User: Which surface of the target does this nanobody cover? The target is a DUF721 domain-containing protein from Ornithobacterium rhinotracheale.

Target sequence: MKKKQNLVSLAEGLSNFVDKYGYRNQVKESQVIDAWHVQMGDFVKNMTETIFVKNQVLYVRLTSPAFKSEFSYGKAKIIAHINESLGEEYLKDVHFI

Starting nanobody: EVQLVESGGGLVQPGRSLTLSCAASGFTVGPIAMGWYRQAPGKQRELVAAILPRGIDYADSVKGRFTISRDNAKNSIYLQMNSLRPEDTALYYCAAFLETPTGFLDYWGQGTQVTVSS

Predicted starting complex, target first:
């Protein structure tokens, strides 16, 4: 019983540590990237050179200029699907670099 | 049910040609983004050629030698591979990227082996 109470208290302490050092933002950014990969699948993953999130904007570099163009025209739908997957309006934009 | 079936792989000598075929069922290939990928042993899978309603892309290593095409009557895409090199040796996959009302889905064939060797 004491080990279980200590685990709950330790888990609360770890949550506070994450908040204190800004680790929460890194978790959100990772969740956006994961949602992108789930939504787009291996087809797009296997043409992705670079992917990261900065200031709630997802940046993606693709090896295919044609797909860059297609996704740029349809990015509003992509943003909506990612935010729906996260359960909140977190992602503001997607930039194809 | 969506299915992609590749065929046309084999063992060929350098400088020769092969045509890969990908027969699709469960969807119409015309309005769909499709592509050929390849994976050599110990390497990451890479895009070789993509065909979209608005354009065609090729990997730099195959430009001028490979041609992707679509035949809507046969519901198939093709990869014409000319001037084959040992470096083209790989398992070649056909893939499709479908937009649905709720997102995107990708489908993959099982692959066809191309071996270029003396």
């Amino acid at each position: 019983m004491k080990k279980k109470q200590n685990l709950v208290s330790l888990a609360e302490g770890l949550s506070n540590f994450v908040d204190k050092y800004g680790y929460r933002n890194q978790v959100k950014e990772s969740q956006v990237i994961d949602a992108w990969h789930v939504q787009m699948g291996d087809f797009v993953k296997n043409m992705t050179e670079t992917i990261f999130v900065k200031n709630q904007v997802l940046y993606v570099r693709l090896t295919s200029p044609a797909f860059k163009s297609e996704f740029s025209y349809g990015k509003a739908k992509i943003i909506a699907h990612i935010n729906e997957s996260l359960g909140e309006e977190y992602l503001k934009d997607v930039h194809f670099i | 049910e969506v299915q992609l079936v590749e065929s046309g792989g084999g063992l060929v000598q350098p400088g020769r040609s092969l045509t890969l075929s990908c027969a699709a069922s469960g969807f119409t290939v015309g309005p769909i983004a499709m592509g050929w990928y390849r994976q050599a042993p110990g390497k990451q899978r890479e895009l070789v050629a993509a065909i979209l309603p608005r354009g065609i892309d090729y990997a730099d290593s195959v430009k001028g030698r490979f041609t992707i095409s679509r035949d809507n009557a046969k519901n198939s895409i093709y990869l014409q591979m000319n001037s084959l090199r040992p470096e083209d040796t790989a398992l070649y996959y056909c893939a499709a990227f479908l937009e649905t009302p709720t997102g995107f889905l990708d489908y993959w064939g099982q692959g066809t082996q191309v071996t270029v060797s003396s």

Reply: It covers a mostly helical surface, where the target's hydrophobic Met40, Phe43, Val44, Met47, Phe67 and Phe71 are joined by polar residues such as Asp42, Ser64, Glu70 and Lys77. All structures and outcomes here are computed predictions, not measurements. Numbering runs sequentially along each chain, without an antibody scheme.

User: Taking the best design so far as the template each time, tell me if G30D/L105I compromises binding.

Reply: It doesn't; predicted binding strengthens, and this candidate becomes the template. Neither binder position, 30 in CDR1 or 105 in CDR3, touches the target consistently before or after. The contacts don't explain the gain, and neither mutation can be credited alone.

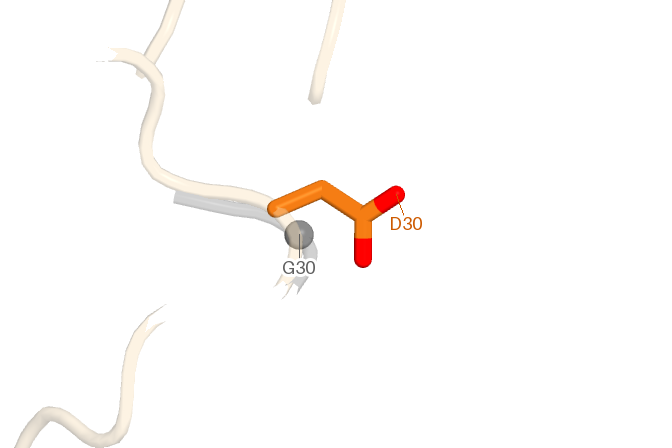
G30D, with the old side chain gray and the new one orange; target residues, blue in other close-ups, are too distant to appear. Throughout, dashed lines are the polar contacts of just the one model drawn; a bond that most other predictions lack is treated as absent in the text.

User: Explain what D57N does to binding.

Reply: It severely impairs predicted binding. Asp57 in the binder's CDR2 hydrogen-bonds to the target's Ser64 and the backbone of Ala66, and rests against both and Pro65. With asparagine, the binder has no reliable placement. The two side chains are similar in size, which suggests that the site needs the charged carboxylate as an acceptor.

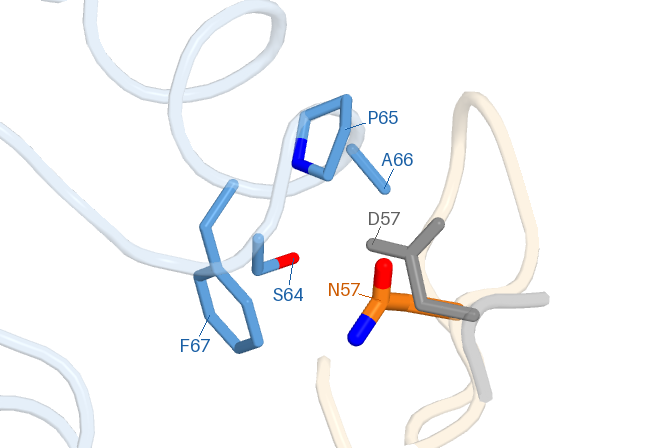
D57N beside target Ser64, Pro65, Ala66 and Phe67.

User: Is L52I/D57S a neutral change as far as binding goes?

Reply: No, it's predicted to be highly detrimental. In the template, binder Leu52 lies against target Ala66 and Phe67. This candidate moves that side chain's branch point and also removes the carboxylate at 57. Its binding mode is uncertain, and the two effects can't be separated here.

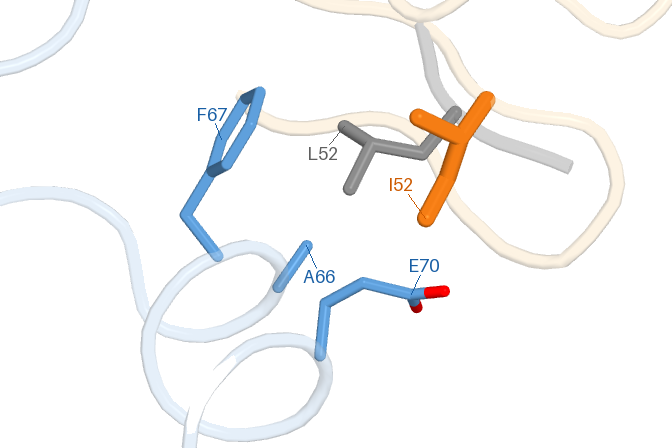
L52I laid onto the template's pose, near target Ala66, Phe67 and Glu70.

User: Could D57L cost the binder some of its grip?

Reply: Yes, the modelled grip loosens greatly, and no dependable complex emerges. Leucine is branched like aspartate but cannot make its hydrogen bonds to target Ser64 and Ala66, so filling the space is probably not enough.

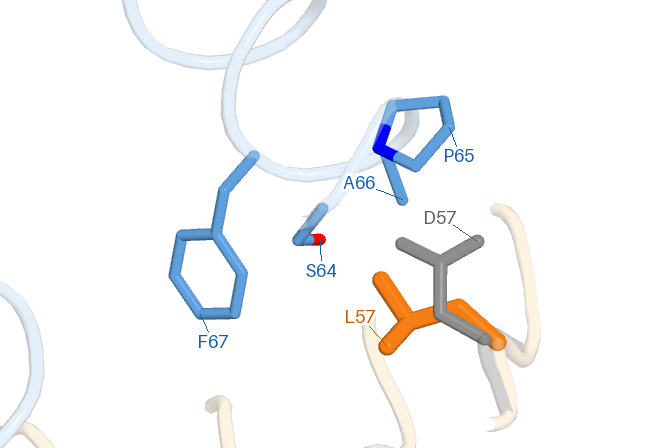
D57L laid onto the template's pose, with target Ser64 through Phe67.

User: Is L52V expected to increase affinity?

Reply: No; a decrease is expected. Valine still meets target Ala66 and Phe67 and adds Glu70. The binder's Ala50, Glu99 and Phe104 gain packing against target Phe67, Lys77 and Ile78 respectively, while its Phe97 loses Phe67. The shorter side chain may make the interface settle into a poorer fit despite the new contacts.

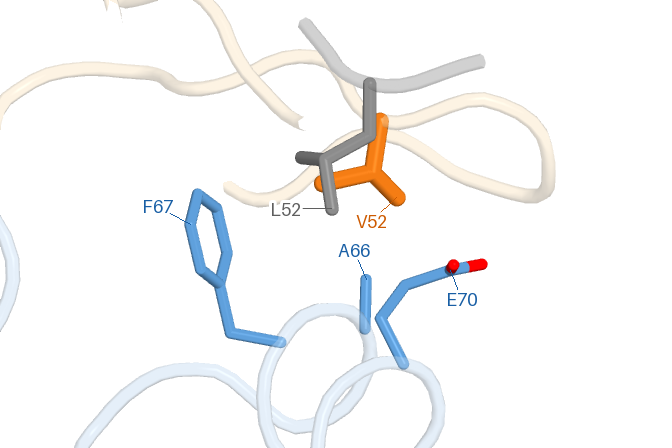
L52V with target Ala66, Phe67 and Glu70.

User: Can the G35E candidate out-bind the template?

Reply: No, it's predicted to fall far short. Binder Gly35 in CDR1 only grazes target Phe43, and with glutamate the binder can't be placed with confidence. A likely reason is that a long, charged side chain finds neither room nor a partner beside that hydrophobic ring.

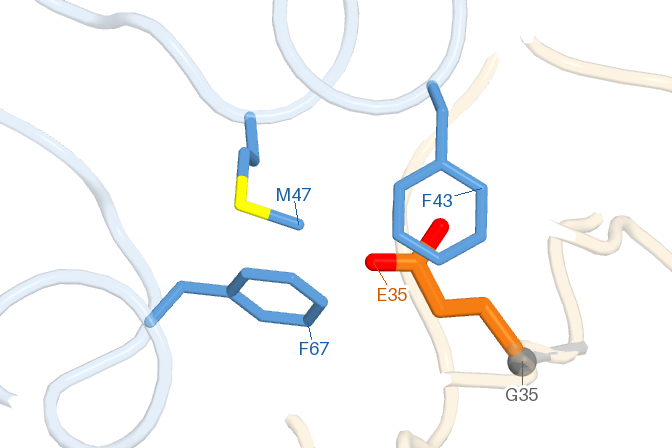
G35E overlaid on the template's pose, near target Phe43, Met47 and Phe67.

User: Tell me if F104I compromises binding.

Reply: Yes, predicted binding is badly compromised. The binder's CDR3 lays Phe104 against target Gln39 and Met40, whereas the isoleucine candidate has no clear docking position. Isoleucine is also hydrophobic, so the ring's reach or flat face may be what counts.

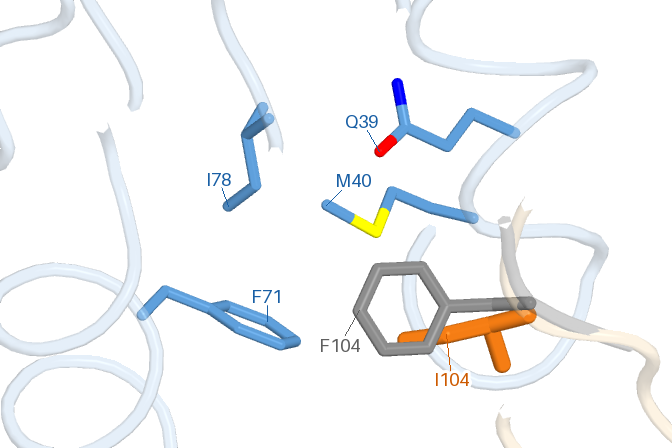
F104I overlaid on the template's pose, with target Gln39, Met40, Phe71 and Ile78.

User: Explain what D57Q/F104L does to binding.

Reply: It sharply impairs computed binding and leaves the arrangement of the complex unresolved. Glutamine puts a longer, neutral group where aspartate bonds to target Ser64 and Ala66, and leucine removes the ring beside target Gln39 and Met40. Either mutation, or both, could be responsible.

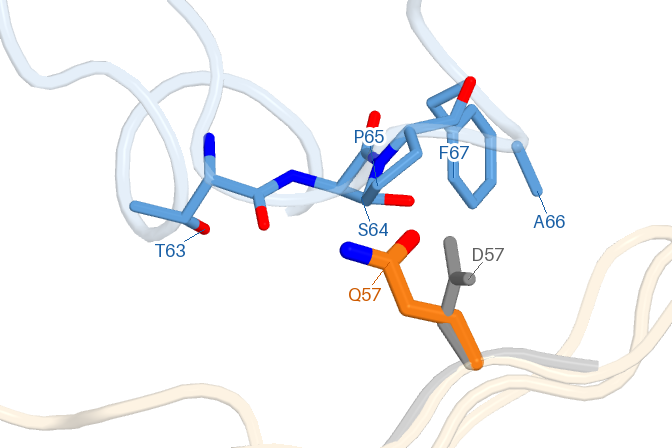
D57Q placed on the template's pose, with target Thr63 through Phe67.

User: Is F97I/F104L neutral for binding?

Reply: No, the prediction is strongly detrimental. Binder Phe97 sits in the middle of the hydrophobic patch, touching target Met40, Phe43, Val44, Phe67 and Phe71. With both CDR3 rings replaced, no trustworthy pose remains. The smaller side chains probably underfill the patch, though each one's share is unknown.

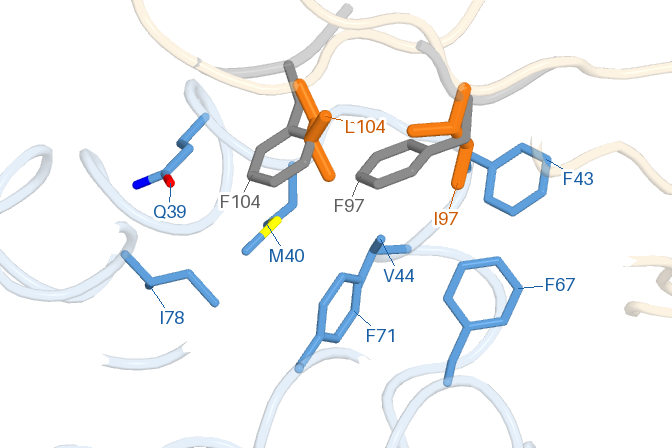
F97I/F104L placed on the template's pose, among target residues including Met40, Phe43, Phe67 and Phe71.

User: Could L52N/D57M cost the binder some grip?

Reply: Yes, the predicted grip becomes far looser, with no settled orientation. Asparagine brings a polar amide to the nonpolar contact with target Ala66 and Phe67, while methionine gives up the carboxylate facing target Ser64. Both are plausible mismatches.

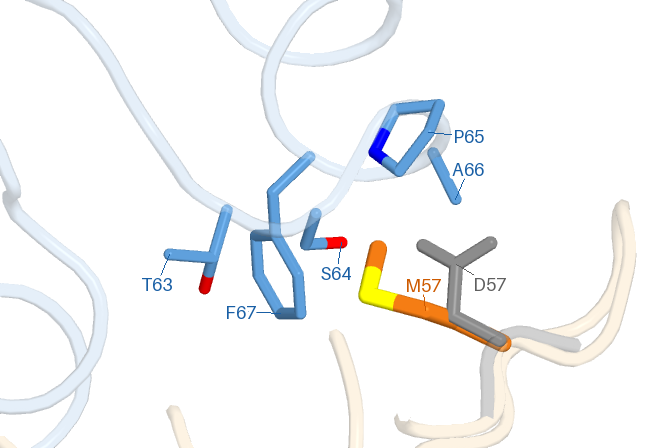
D57M superimposed on the template's pose, with target Thr63 through Phe67.

User: Is F104H expected to raise affinity?

Reply: No; a decrease is expected, though a smaller one than with isoleucine. Histidine keeps a flat ring where phenylalanine meets target Gln39 and Met40, but is smaller and more polar. Ring shape may partly compensate, although this candidate's placement is too uncertain to show it.

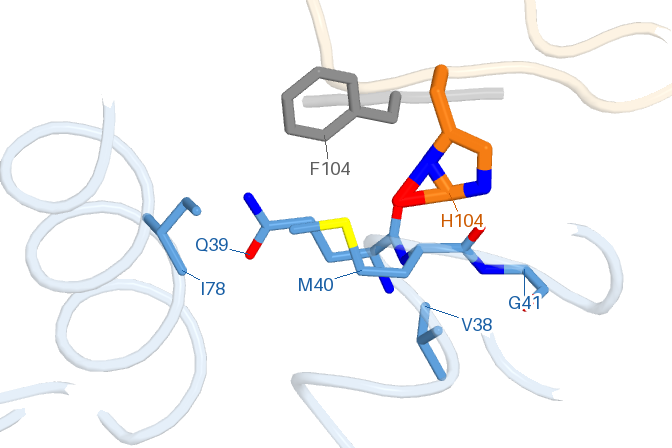
F104H with target Val38 through Gly41 and Ile78.

User: Can F97A/T102Q out-bind the template?

Reply: No, it falls far short in the prediction, without a well-defined complex. Alanine strips away the ring that fills the target's hydrophobic patch. Binder Thr102 bonds to target His81 through its backbone, which glutamine could in principle preserve. That makes F97A the likelier cause, but it isn't isolated.

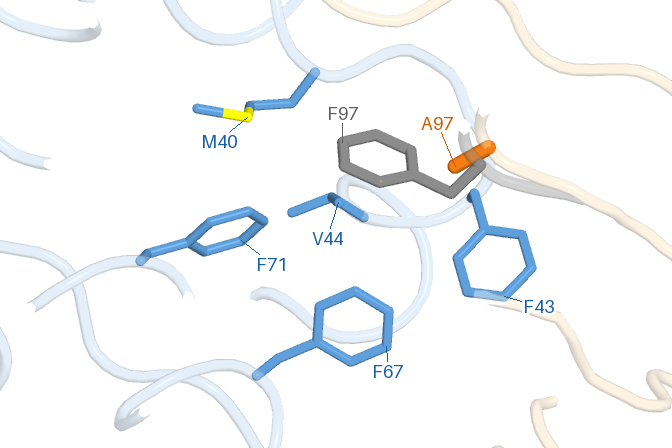
F97A with target Met40, Phe43, Val44, Phe67 and Phe71.

User: Tell me if L52I alone compromises binding.

Reply: Yes, modelled binding suffers heavily, and the pose becomes unreliable even with Asp57 retained. Isoleucine and valine both branch next to the backbone, which may fit against target Ala66 and Phe67 less well than leucine does. The contacts don't explain why isoleucine fares worse than valine.

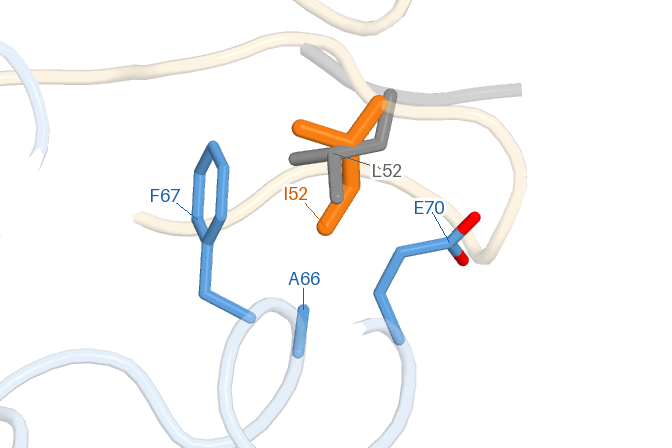
L52I with target Ala66, Phe67 and Glu70.

User: Explain what D106R does to binding.

Reply: It greatly impairs predicted binding. Binder Asp106 in CDR3 nestles against target Gly41 and Phe43 and hydrogen-bonds to the backbone of Asp42 and Phe43. A positive charge might seem attractive near Asp42, yet arginine yields no convincing placement, probably because its side chain is bulky and cannot accept those bonds.

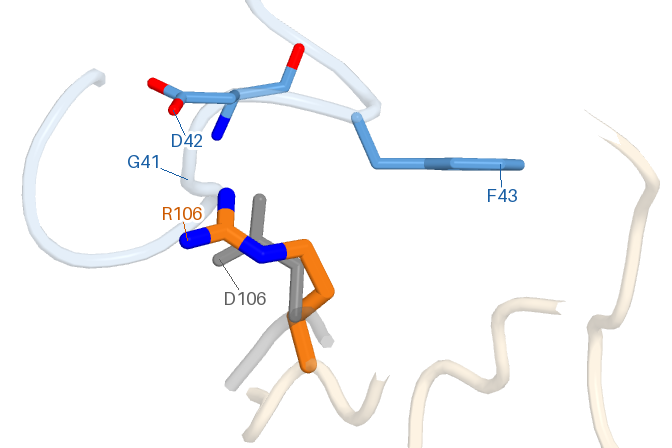
D106R with target Gly41, Asp42 and Phe43.

User: Is A33R a neutral change for binding?

Reply: No, it's predicted to be beneficial, and this candidate becomes the template. Binder Ala33 in CDR1 touches only target Phe67. Arginine keeps that contact and reaches target Glu70 to form a salt bridge, while binder Arg54 gains packing against Glu70 and Tyr73. Arginine's hydrocarbon stem and charged tip seem suited to this border between hydrophobic and acidic surface.

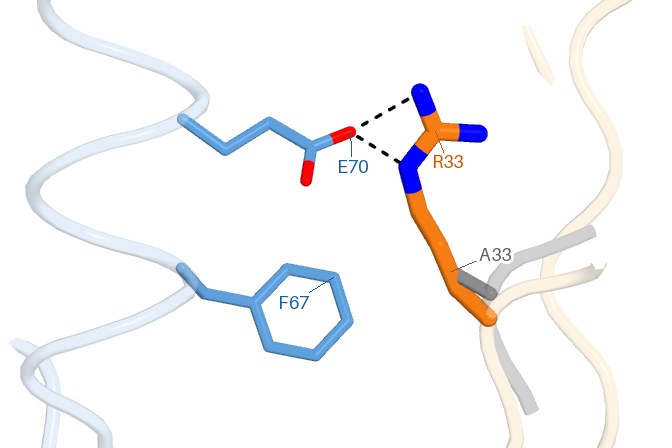
A33R with target Phe67 and Glu70.

User: Could L52Y/R54A cost the binder some of its grip?

Reply: Yes, much of the predicted grip goes, along with any clear binding mode. Tyrosine may crowd the spot where Leu52 now meets target Ala66, Phe67 and Glu70. Alanine removes the long, positive side chain lying against target Glu70 and Tyr73. The loss can't be assigned to just one.

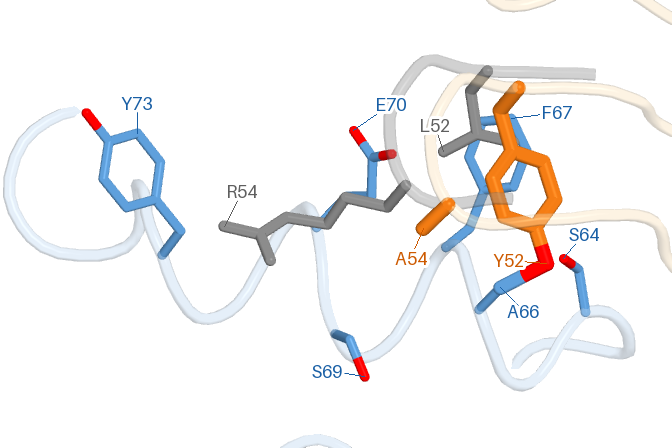
L52Y/R54A with target residues including Ala66, Phe67, Glu70 and Tyr73.

User: Is M34W expected to increase affinity?

Reply: Yes, an increase is expected, and the mutation is kept. Binder residue 34 in CDR1 only brushes target Phe43, as either methionine or tryptophan. Elsewhere, a close approach between the negative charges of binder Asp106 and target Asp42 disappears. The larger side chain may therefore act indirectly, by adjusting the nanobody's own packing.

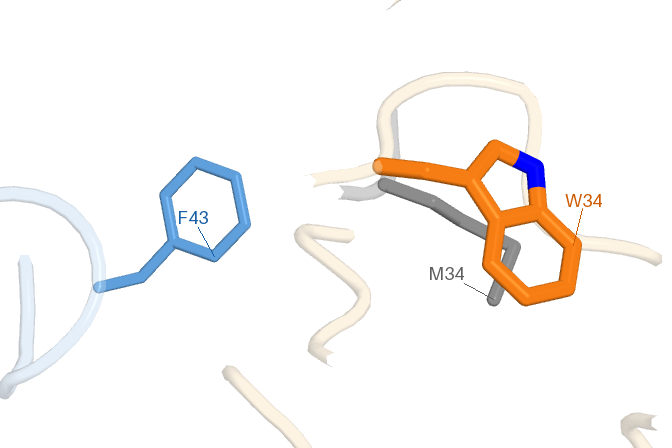
M34W with target Phe43.

User: Which design comes out best overall?

Reply: The one carrying G30D/A33R/M34W/L105I. It has a confidently modelled interface and is predicted to bind far better than the starting nanobody.

Final sequence: EVQLVESGGGLVQPGRSLTLSCAASGFTVDPIRWGWYRQAPGKQRELVAAILPRGIDYADSVKGRFTISRDNAKNSIYLQMNSLRPEDTALYYCAAFLETPTGFIDYWGQGTQVTVSS

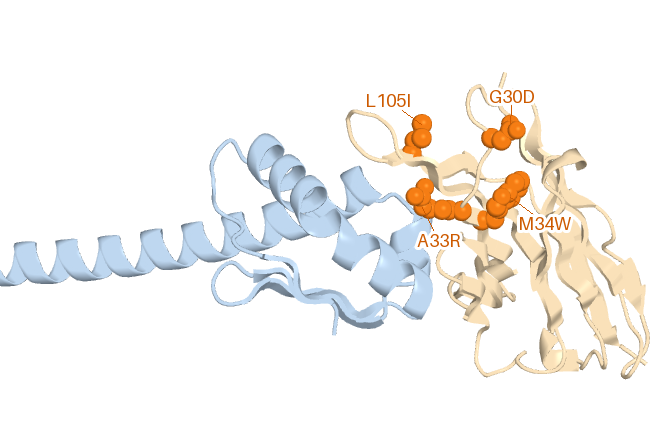
The final complex, with the target pale blue, the binder pale orange and the side chains of G30D/A33R/M34W/L105I as orange spheres.

User: What does this target want from a binder?

Reply: The predictions favor aromatic cover for the hydrophobic patch: binder Phe97 among target Met40, Phe43, Val44 and Phe71, and binder Phe104 on Met40. The framework's Tyr37 and Trp108 also contact target Phe43, though no candidate tests them.

Around that core, they favor aspartates at binder positions 57 and 106 to bond with the target's backbone, and leucine at 52 against target Ala66 and Phe67. Target Glu70 pairs with binder Arg33 and, in the final design, Arg54. Tryptophan at 34 and the Asp30 and Ile105 pair are favored with little or no direct contact.

The predictions argue against replacing either anchoring aspartate, shrinking the CDR3 phenylalanines, putting glutamate at 35, or assuming that a swap as mild as leucine to isoleucine at 52 is safe.